Biochemist: The target is a DUF3077 domain-containing protein, with this sequence: MLKIVPDPPLLSTDSPHCLEDILVHAGEHLACALAVGQQAVLLHPDRHGQALVRTALHEMETARWRVEQALACVQVAH

The starting minibinder is: MSKWEKVIAEIDKKVEKIASRIKPEDMKAYEERKKFVKKLLEESSLDADSKAFVAFGFLMYGYIDLALNILDNELANQ

In silico complex, binder last:
Amino acid sequence: MLKIVPDPPLLSTDSPHCLEDILVHAGEHLACALAVGQQAVLLHPDRHGQALVRTALHEMETARWRVEQALACVQVAH
Amino acid sequence: MSKWEKVIAEIDKKVEKIASRIKPEDMKAYEERKKFVKKLLEESSLDADSKAFVAFGFLMYGYIDLALNILDNELANQ
């Protein structure tokens, strides 16, 4: 009865929404890691250790921002 | 195997899933980043959890950079 289902989208198996899902998942993982990392920085009194952890936090903040910008562009186009 | 080495291995699994879509020059840049991070952590006196956090931050940035490059390249070729 409901056997007539449209064919899959014309996009390949590597469609843009597949990368969109990857980026969404990565962004969520980064948000969780950022919250933990901000607390971990407070636990390190060592100046050299703090600098390294802060650099990693900056890397994650930058990556999260890049993901958010890319997703905004892709989601608007659809 | 150390915590930070396990984190790198987990991120390598993510990269492998998209490896066929990565340009050789982008993969080379990721591999150089990974070598740098490994050397940095081997020489660091950070505790195991902080080393894992740093590995995650630097290499999640690298992984996201690869994914964004794929997105840009595939859209430009449409």

Structural biologist: The structures and binding effects, however plausible, are computed rather than measured.

Biochemist: The binder's Phe56 rests against target His29, Ala33 and Met60, and its Leu71 against target Leu19 and Val74. Does F56A+L71I weaken or strengthen the predicted grip?

Structural biologist: It weakens it, so the starting design remains the parent, the best design so far. The model cannot place this variant reliably. Losing the ring probably costs hydrophobic contact, though either change could be responsible.

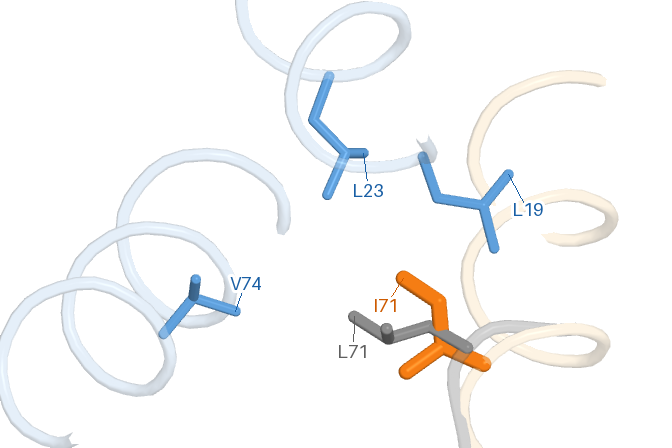
L71I near target Leu19, Leu23 and Val74, with the old side chain gray, the new one orange and target residues blue. The close-ups each come from a single predicted structure, whose polar contacts are dashed; the discussion ignores those that don't recur across predictions.

Biochemist: Binder Arg21 touches target Leu19, binder Asp47 grazes target His44, and binder Phe53 sits among target Gly37, Val53, Ala56, Leu57 and Met60. Any predicted penalty from R21Y+D47Q+F53Y?

Structural biologist: Yes, a large one, so the parent stays. The new contacts are uncertain, but tyrosine at 53 may push a hydroxyl into a nonpolar patch without a hydrogen-bond partner.

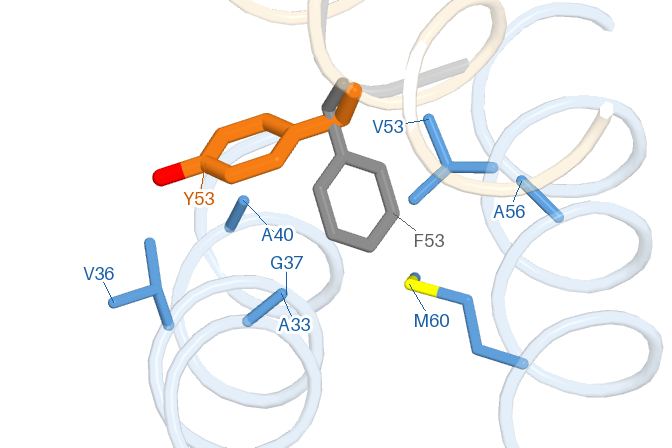
F53Y overlaid on the parent's pose, near target Gly37, Val53, Ala56 and Met60.

Biochemist: F56L+Y63F+D65I alters binder Phe56 again, along with Tyr63, which touches target Ile22, and Asp65, which forms a salt bridge with target Arg66. Is the computed affinity intact?

Structural biologist: No, it drops sharply, and the variant is set aside. No dependable complex emerges. Isoleucine cannot keep the salt bridge, and leucine may cover less surface than the ring.

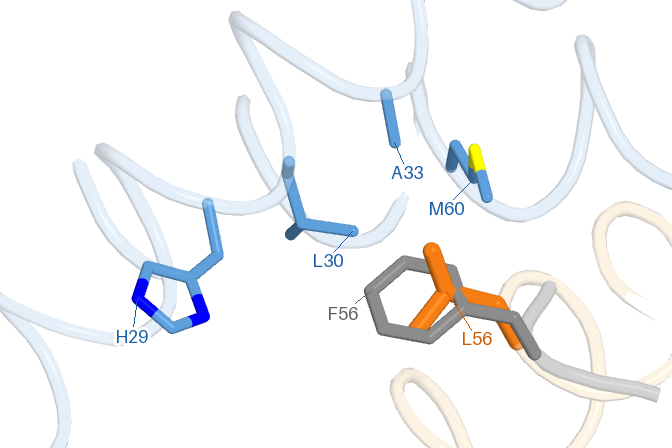
F56L beside target His29, Leu30, Ala33 and Met60.

Biochemist: Binder Tyr61 lies along target Glu59, Thr62 and Ala63 and hydrogen-bonds to Arg66, while binder Leu71 meets target Leu19 and Val74. How would you sort Y61M+L71V: predicted stronger, weaker or unchanged?

Structural biologist: Much weaker in the prediction, so the parent holds. The binding geometry is unresolved, but methionine lacks the hydroxyl and valine has less reach, either of which could matter.

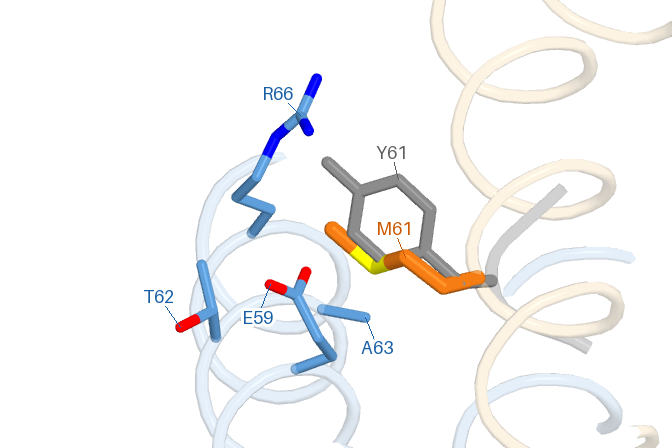
Y61M beside target Glu59, Thr62, Ala63 and Arg66.

Biochemist: Leu46, in a binder loop, touches target Gly49 and Leu52. Does L46Y+F56I, which also removes the ring beside target His29, loosen or tighten the modelled grip?

Structural biologist: It loosens it greatly, and neither change is kept. Without a trustworthy structure, I can only suggest that tyrosine crowds the loop or that isoleucine substitutes poorly for a flat ring.

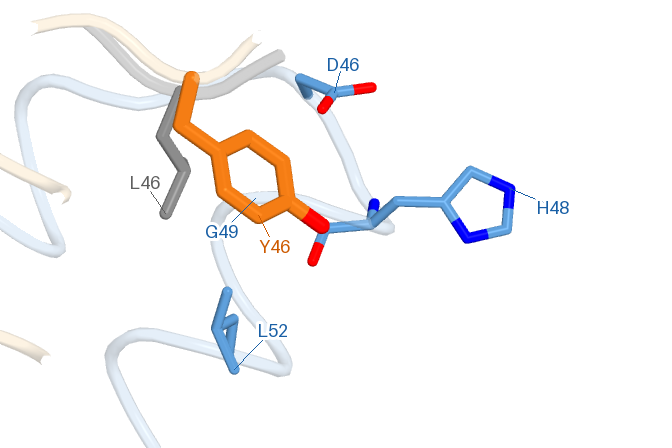
L46Y overlaid on the parent's pose, near target Asp46, His48, Gly49 and Leu52.

Biochemist: Binder Leu40, on the second helix, contacts target Leu52, and binder Tyr63, on the third, contacts target Ile22. Is a binding penalty expected from L40F+Y63E?

Structural biologist: Yes, a heavy one, so the parent stands. The variant's placement is unclear, though a carboxylate beside the target's nonpolar Ile22 would plausibly be costly to strip of water.

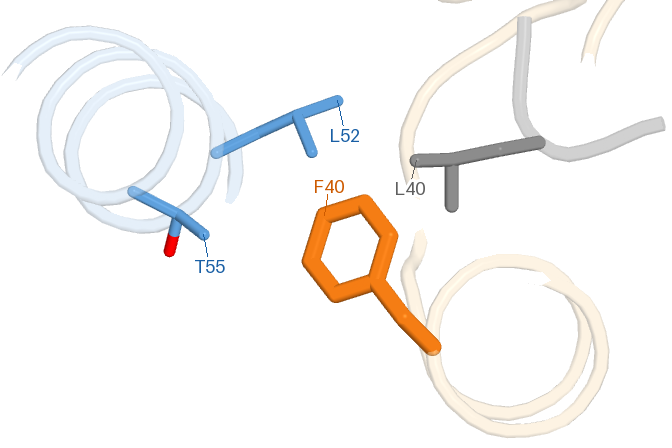
L40F overlaid on the parent's pose, near target Leu52 and Thr55.

Biochemist: Y61K+L71R replaces the tyrosine bonded to target Arg66 and the leucine against target Leu19 and Val74. Does it leave the predicted affinity intact?

Structural biologist: No, predicted affinity actually increases, and this becomes the parent. Binder Lys61 still lies along target Glu59, Thr62 and Ala63, despite the like charge of Arg66 nearby. Binder Arg71 touches target Ala70 and hydrogen-bonds to its backbone. That bond, or lysine's attraction to target Glu59, may account for the gain.

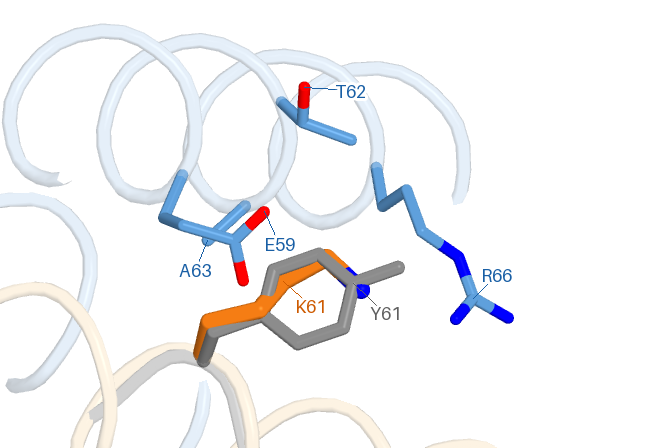
Y61K beside target Glu59, Thr62, Ala63 and Arg66.

Biochemist: Binder Phe58 covers target Thr55, Ala56 and Glu59, and binder Ile64 nestles against target Ala26, Leu30 and Val67. Is F58V+I64D computed to bind more strongly, more weakly or the same?

Structural biologist: Far more weakly, so it is discarded. The model offers no reliable arrangement. Burying aspartate among hydrophobic side chains is a likely cost, perhaps compounded by the missing ring.

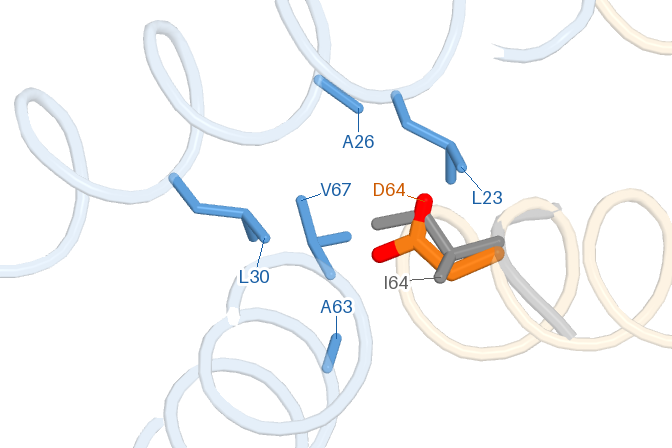
I64D overlaid on the parent's pose, near target Ala26, Leu30 and Val67.

Biochemist: Binder Ser50 grazes target Val53, binder Asp65 pairs with target Arg66, and binder Ala67 just reaches target Leu19, Ile22 and Leu23. Does S50T+D65V+A67I weaken or strengthen the predicted grip?

Structural biologist: Neither, it is essentially unchanged, and the parent stays. Binder Thr50 hydrogen-bonds to target His44, binder Ile67 meets target Ile22 and Leu23, and binder Lys61 gains a salt bridge to target Glu59. These may offset the lost bridge at 65 and reduced packing by binder Val54.

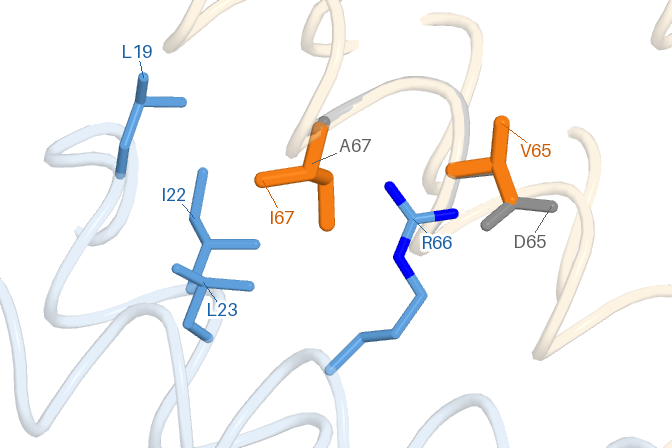
A67I and D65V near target Leu19, Ile22, Leu23 and Arg66.

Biochemist: L40F+S50A+D65L alters the binder's contacts with target Leu52, Val53 and Arg66, respectively. Any modelled penalty?

Structural biologist: Yes, a penalty, so nothing carries forward. Binder Phe40 still touches target Leu52, but Ala50 and Leu65 of the binder only brush target His44 and Arg66. Losing the bridge at 65 without added packing may explain it, even though binder Lys61 again pairs with target Glu59.

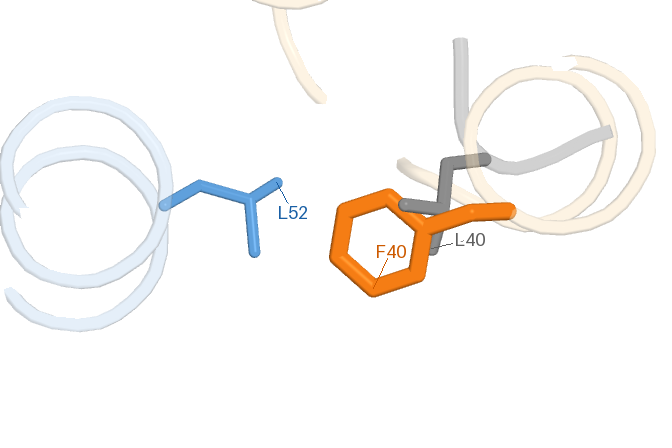
L40F beside target Leu52.

Biochemist: Binder Arg33 forms a salt bridge with target Glu59, and binder Phe53 fills the patch around target Gly37 and Met60. Does R33H+F53I preserve the expected affinity?

Structural biologist: Yes, it is about intact, though the parent is retained. Binder His33 makes no lasting contact, and Ile53 only skims the patch. The contacts don't explain why these losses cost so little.

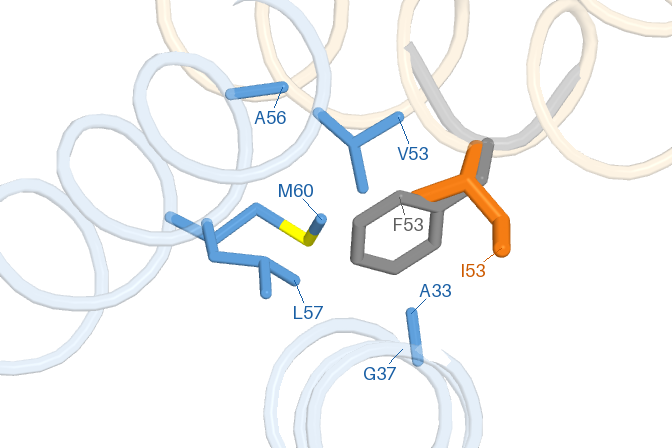
F53I among target Gly37, Val53, Ala56, Leu57 and Met60.

Biochemist: Binder Phe58 lies over target Thr55, Ala56 and Glu59, and binder Leu68 against target Leu23 and Arg66. Which predicted bin takes F58D+L68A: stronger, weaker or no change?

Structural biologist: Weaker, by a wide margin, leaving the parent in place. Binder Asp58 sits close to target Glu59, and binder Ala68 keeps target Arg66 but loses Leu23. Charge repulsion and lost packing probably both contribute.

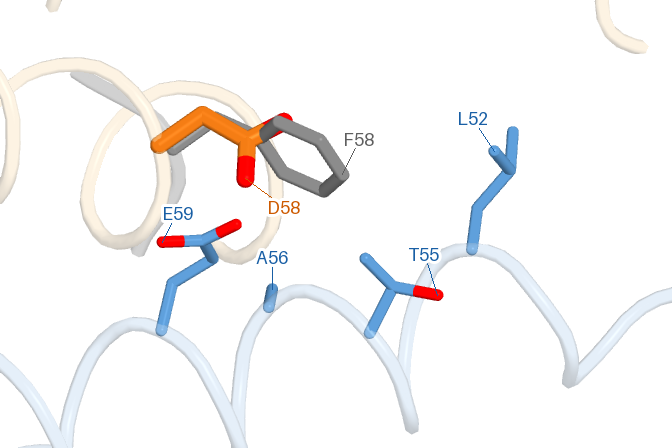
F58D near target Leu52, Thr55, Ala56 and Glu59.

Biochemist: Binder Ile64 contacts target Ala26, Leu30 and Val67, and binder Arg71 bonds to the backbone of target Ala70. Does I64V+R71L weaken or strengthen the computed grip?

Structural biologist: It strengthens it, making this the parent. Binder Val64 rests on target Ala63 and Val67, while the restored Leu71 regains target Leu19 and Val74. Hydrophobic packing may be worth more here than the backbone bond, or valine may fit more comfortably.

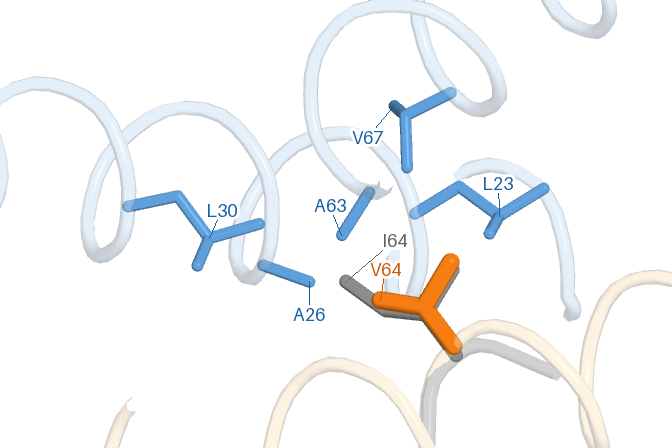
I64V among target Ala26, Leu30, Ala63 and Val67.

Biochemist: F56I+D65I replaces the ring on target His29, Ala33 and Met60 and the acid paired with target Arg66. Any predicted cost to binding?

Structural biologist: Yes, a severe one, so both changes are dropped. Binder Ile56 retains only target Met60, and binder Ile65 scarcely reaches target Arg66. The binder's own Met60 picks up target His29, and its Lys61 pairs with target Glu59, apparently without making up the loss.

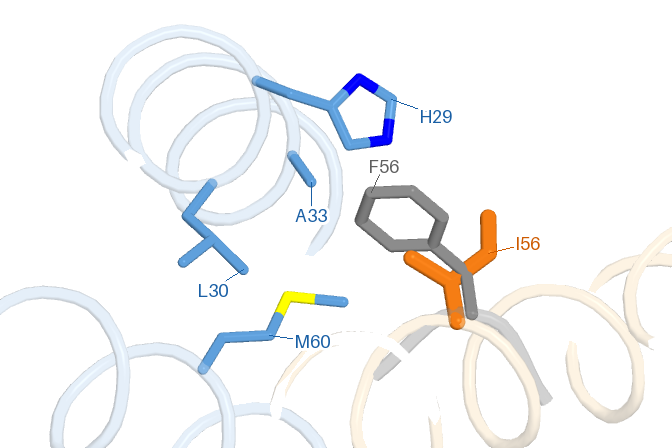
F56I beside target His29, Leu30, Ala33 and Met60.

Biochemist: Binder Lys17 has no persistent partner, Lys61 lies along target Glu59, Thr62 and Ala63, and binder Leu68 touches target Leu23 and Arg66. Does K17T+K61M+L68I leave the modelled affinity intact?

Structural biologist: No, it falls steeply, and the parent stays. The new contacts can't be read reliably. Methionine gives up the charge near target Glu59, but the other changes may share the blame.

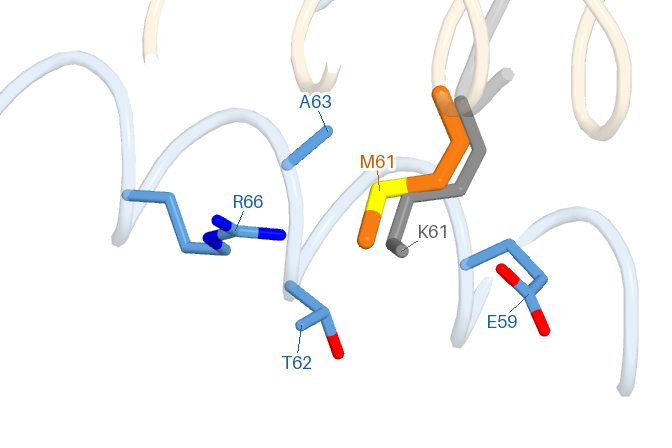
K61M beside target Glu59, Thr62, Ala63 and Arg66.

Biochemist: Binder Leu59 has no regular contact, Leu68 meets target Leu23 and Arg66, and binder Ile70 meets target Leu19. Sort L59M+L68V+I70A by predicted binding: stronger, weaker or unchanged.

Structural biologist: Stronger in the prediction, and it becomes the parent. Binder Met59 stays unengaged, Val68 adds target Ala70 to the old contacts, and the binder's Ala70 only grazes target Leu19. Binder Met60 and Ala67 now reach target Leu30 and Leu23, respectively, and binder Arg21 bonds to the backbone of target Asp14. Smaller side chains may let the helix seat better.

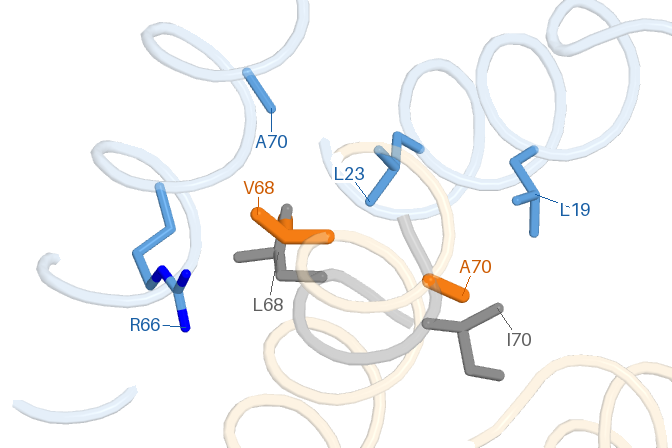
L68V and I70A near target Leu19, Leu23, Arg66 and Ala70.

Biochemist: F58M+A70K replaces the ring over target Thr55, Ala56 and Glu59 and the alanine grazing target Leu19. Is the predicted grip looser or tighter?

Structural biologist: Essentially neither, so the parent holds. Binder Lys70 forms a salt bridge with target Asp14, bonds to the target's Thr13 backbone and touches its Leu19. Binder Met58 only brushes target Ala56 and Glu59, so gain and loss may cancel.

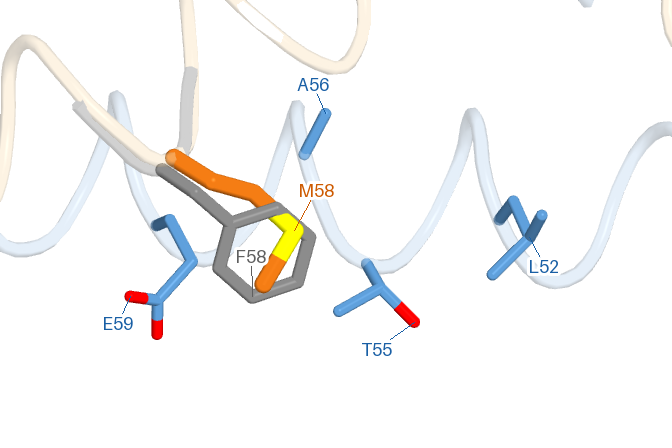
F58M near target Leu52, Thr55, Ala56 and Glu59.

Biochemist: Binder Ser20 and Ala76 lack stable contacts, while Leu71 now touches target Pro16, Leu19, Glu20 and Val74. Any computed penalty from S20P+L71V+A76E?

Structural biologist: None to speak of, and no bonus either, so the parent remains. Binder Pro20 and Glu76 find no lasting partners, and Val71 keeps only target Leu19. The thinner contacts don't account for this tolerance.

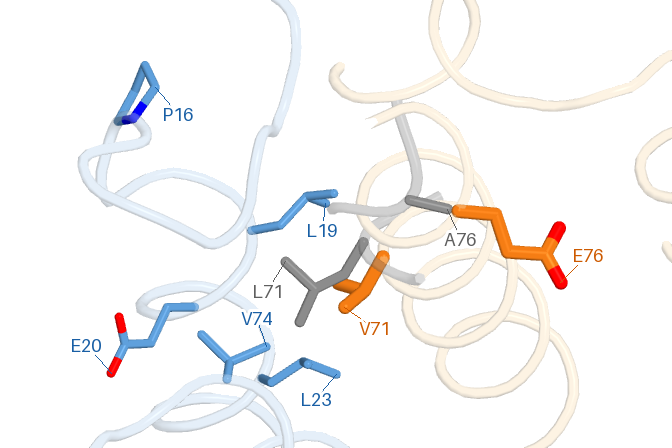
L71V and A76E with target Pro16, Leu19, Glu20 and Val74.

Biochemist: Which design is best overall?

Structural biologist: The one carrying L59M+Y61K+I64V+L68V+I70A, predicted to bind far better than the start: MSKWEKVIAEIDKKVEKIASRIKPEDMKAYEERKKFVKKLLEESSLDADSKAFVAFGFMMKGYVDLAVNALDNELANQ

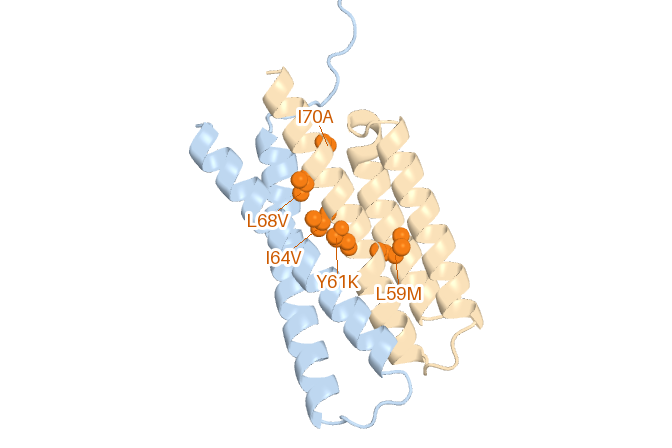
The final complex, with the target pale blue, the binder pale orange and side chains that differ from the start as orange spheres.

Biochemist: What does this target want from a binder?

Structural biologist: The predictions favor a largely hydrophobic third helix, though grouped changes leave each residue's role an inference. Binder Phe53, Val54, Phe56 and Phe58 cover the surface around target Ala33, Ala56 and Met60, while binder Leu40 and Leu46 flank target Leu52. Further along, compact Val64, Val68 and Ala70 accompany Met60, Tyr63 and Leu71 on the binder. Charges complement the target, with binder Arg33 and Lys61 near target Glu59 and binder Asp65 against target Arg66.

The predictions disfavor every variant that replaces binder Phe56, puts an acid at 58, 63 or 64, or has methionine at 61 or tyrosine at 46 or 53. Isoleucine at 53, methionine at 58 and valine at 71 can be tolerated in some combinations. Binder Asp65 is best kept, since its loss breaks even only alongside added packing elsewhere.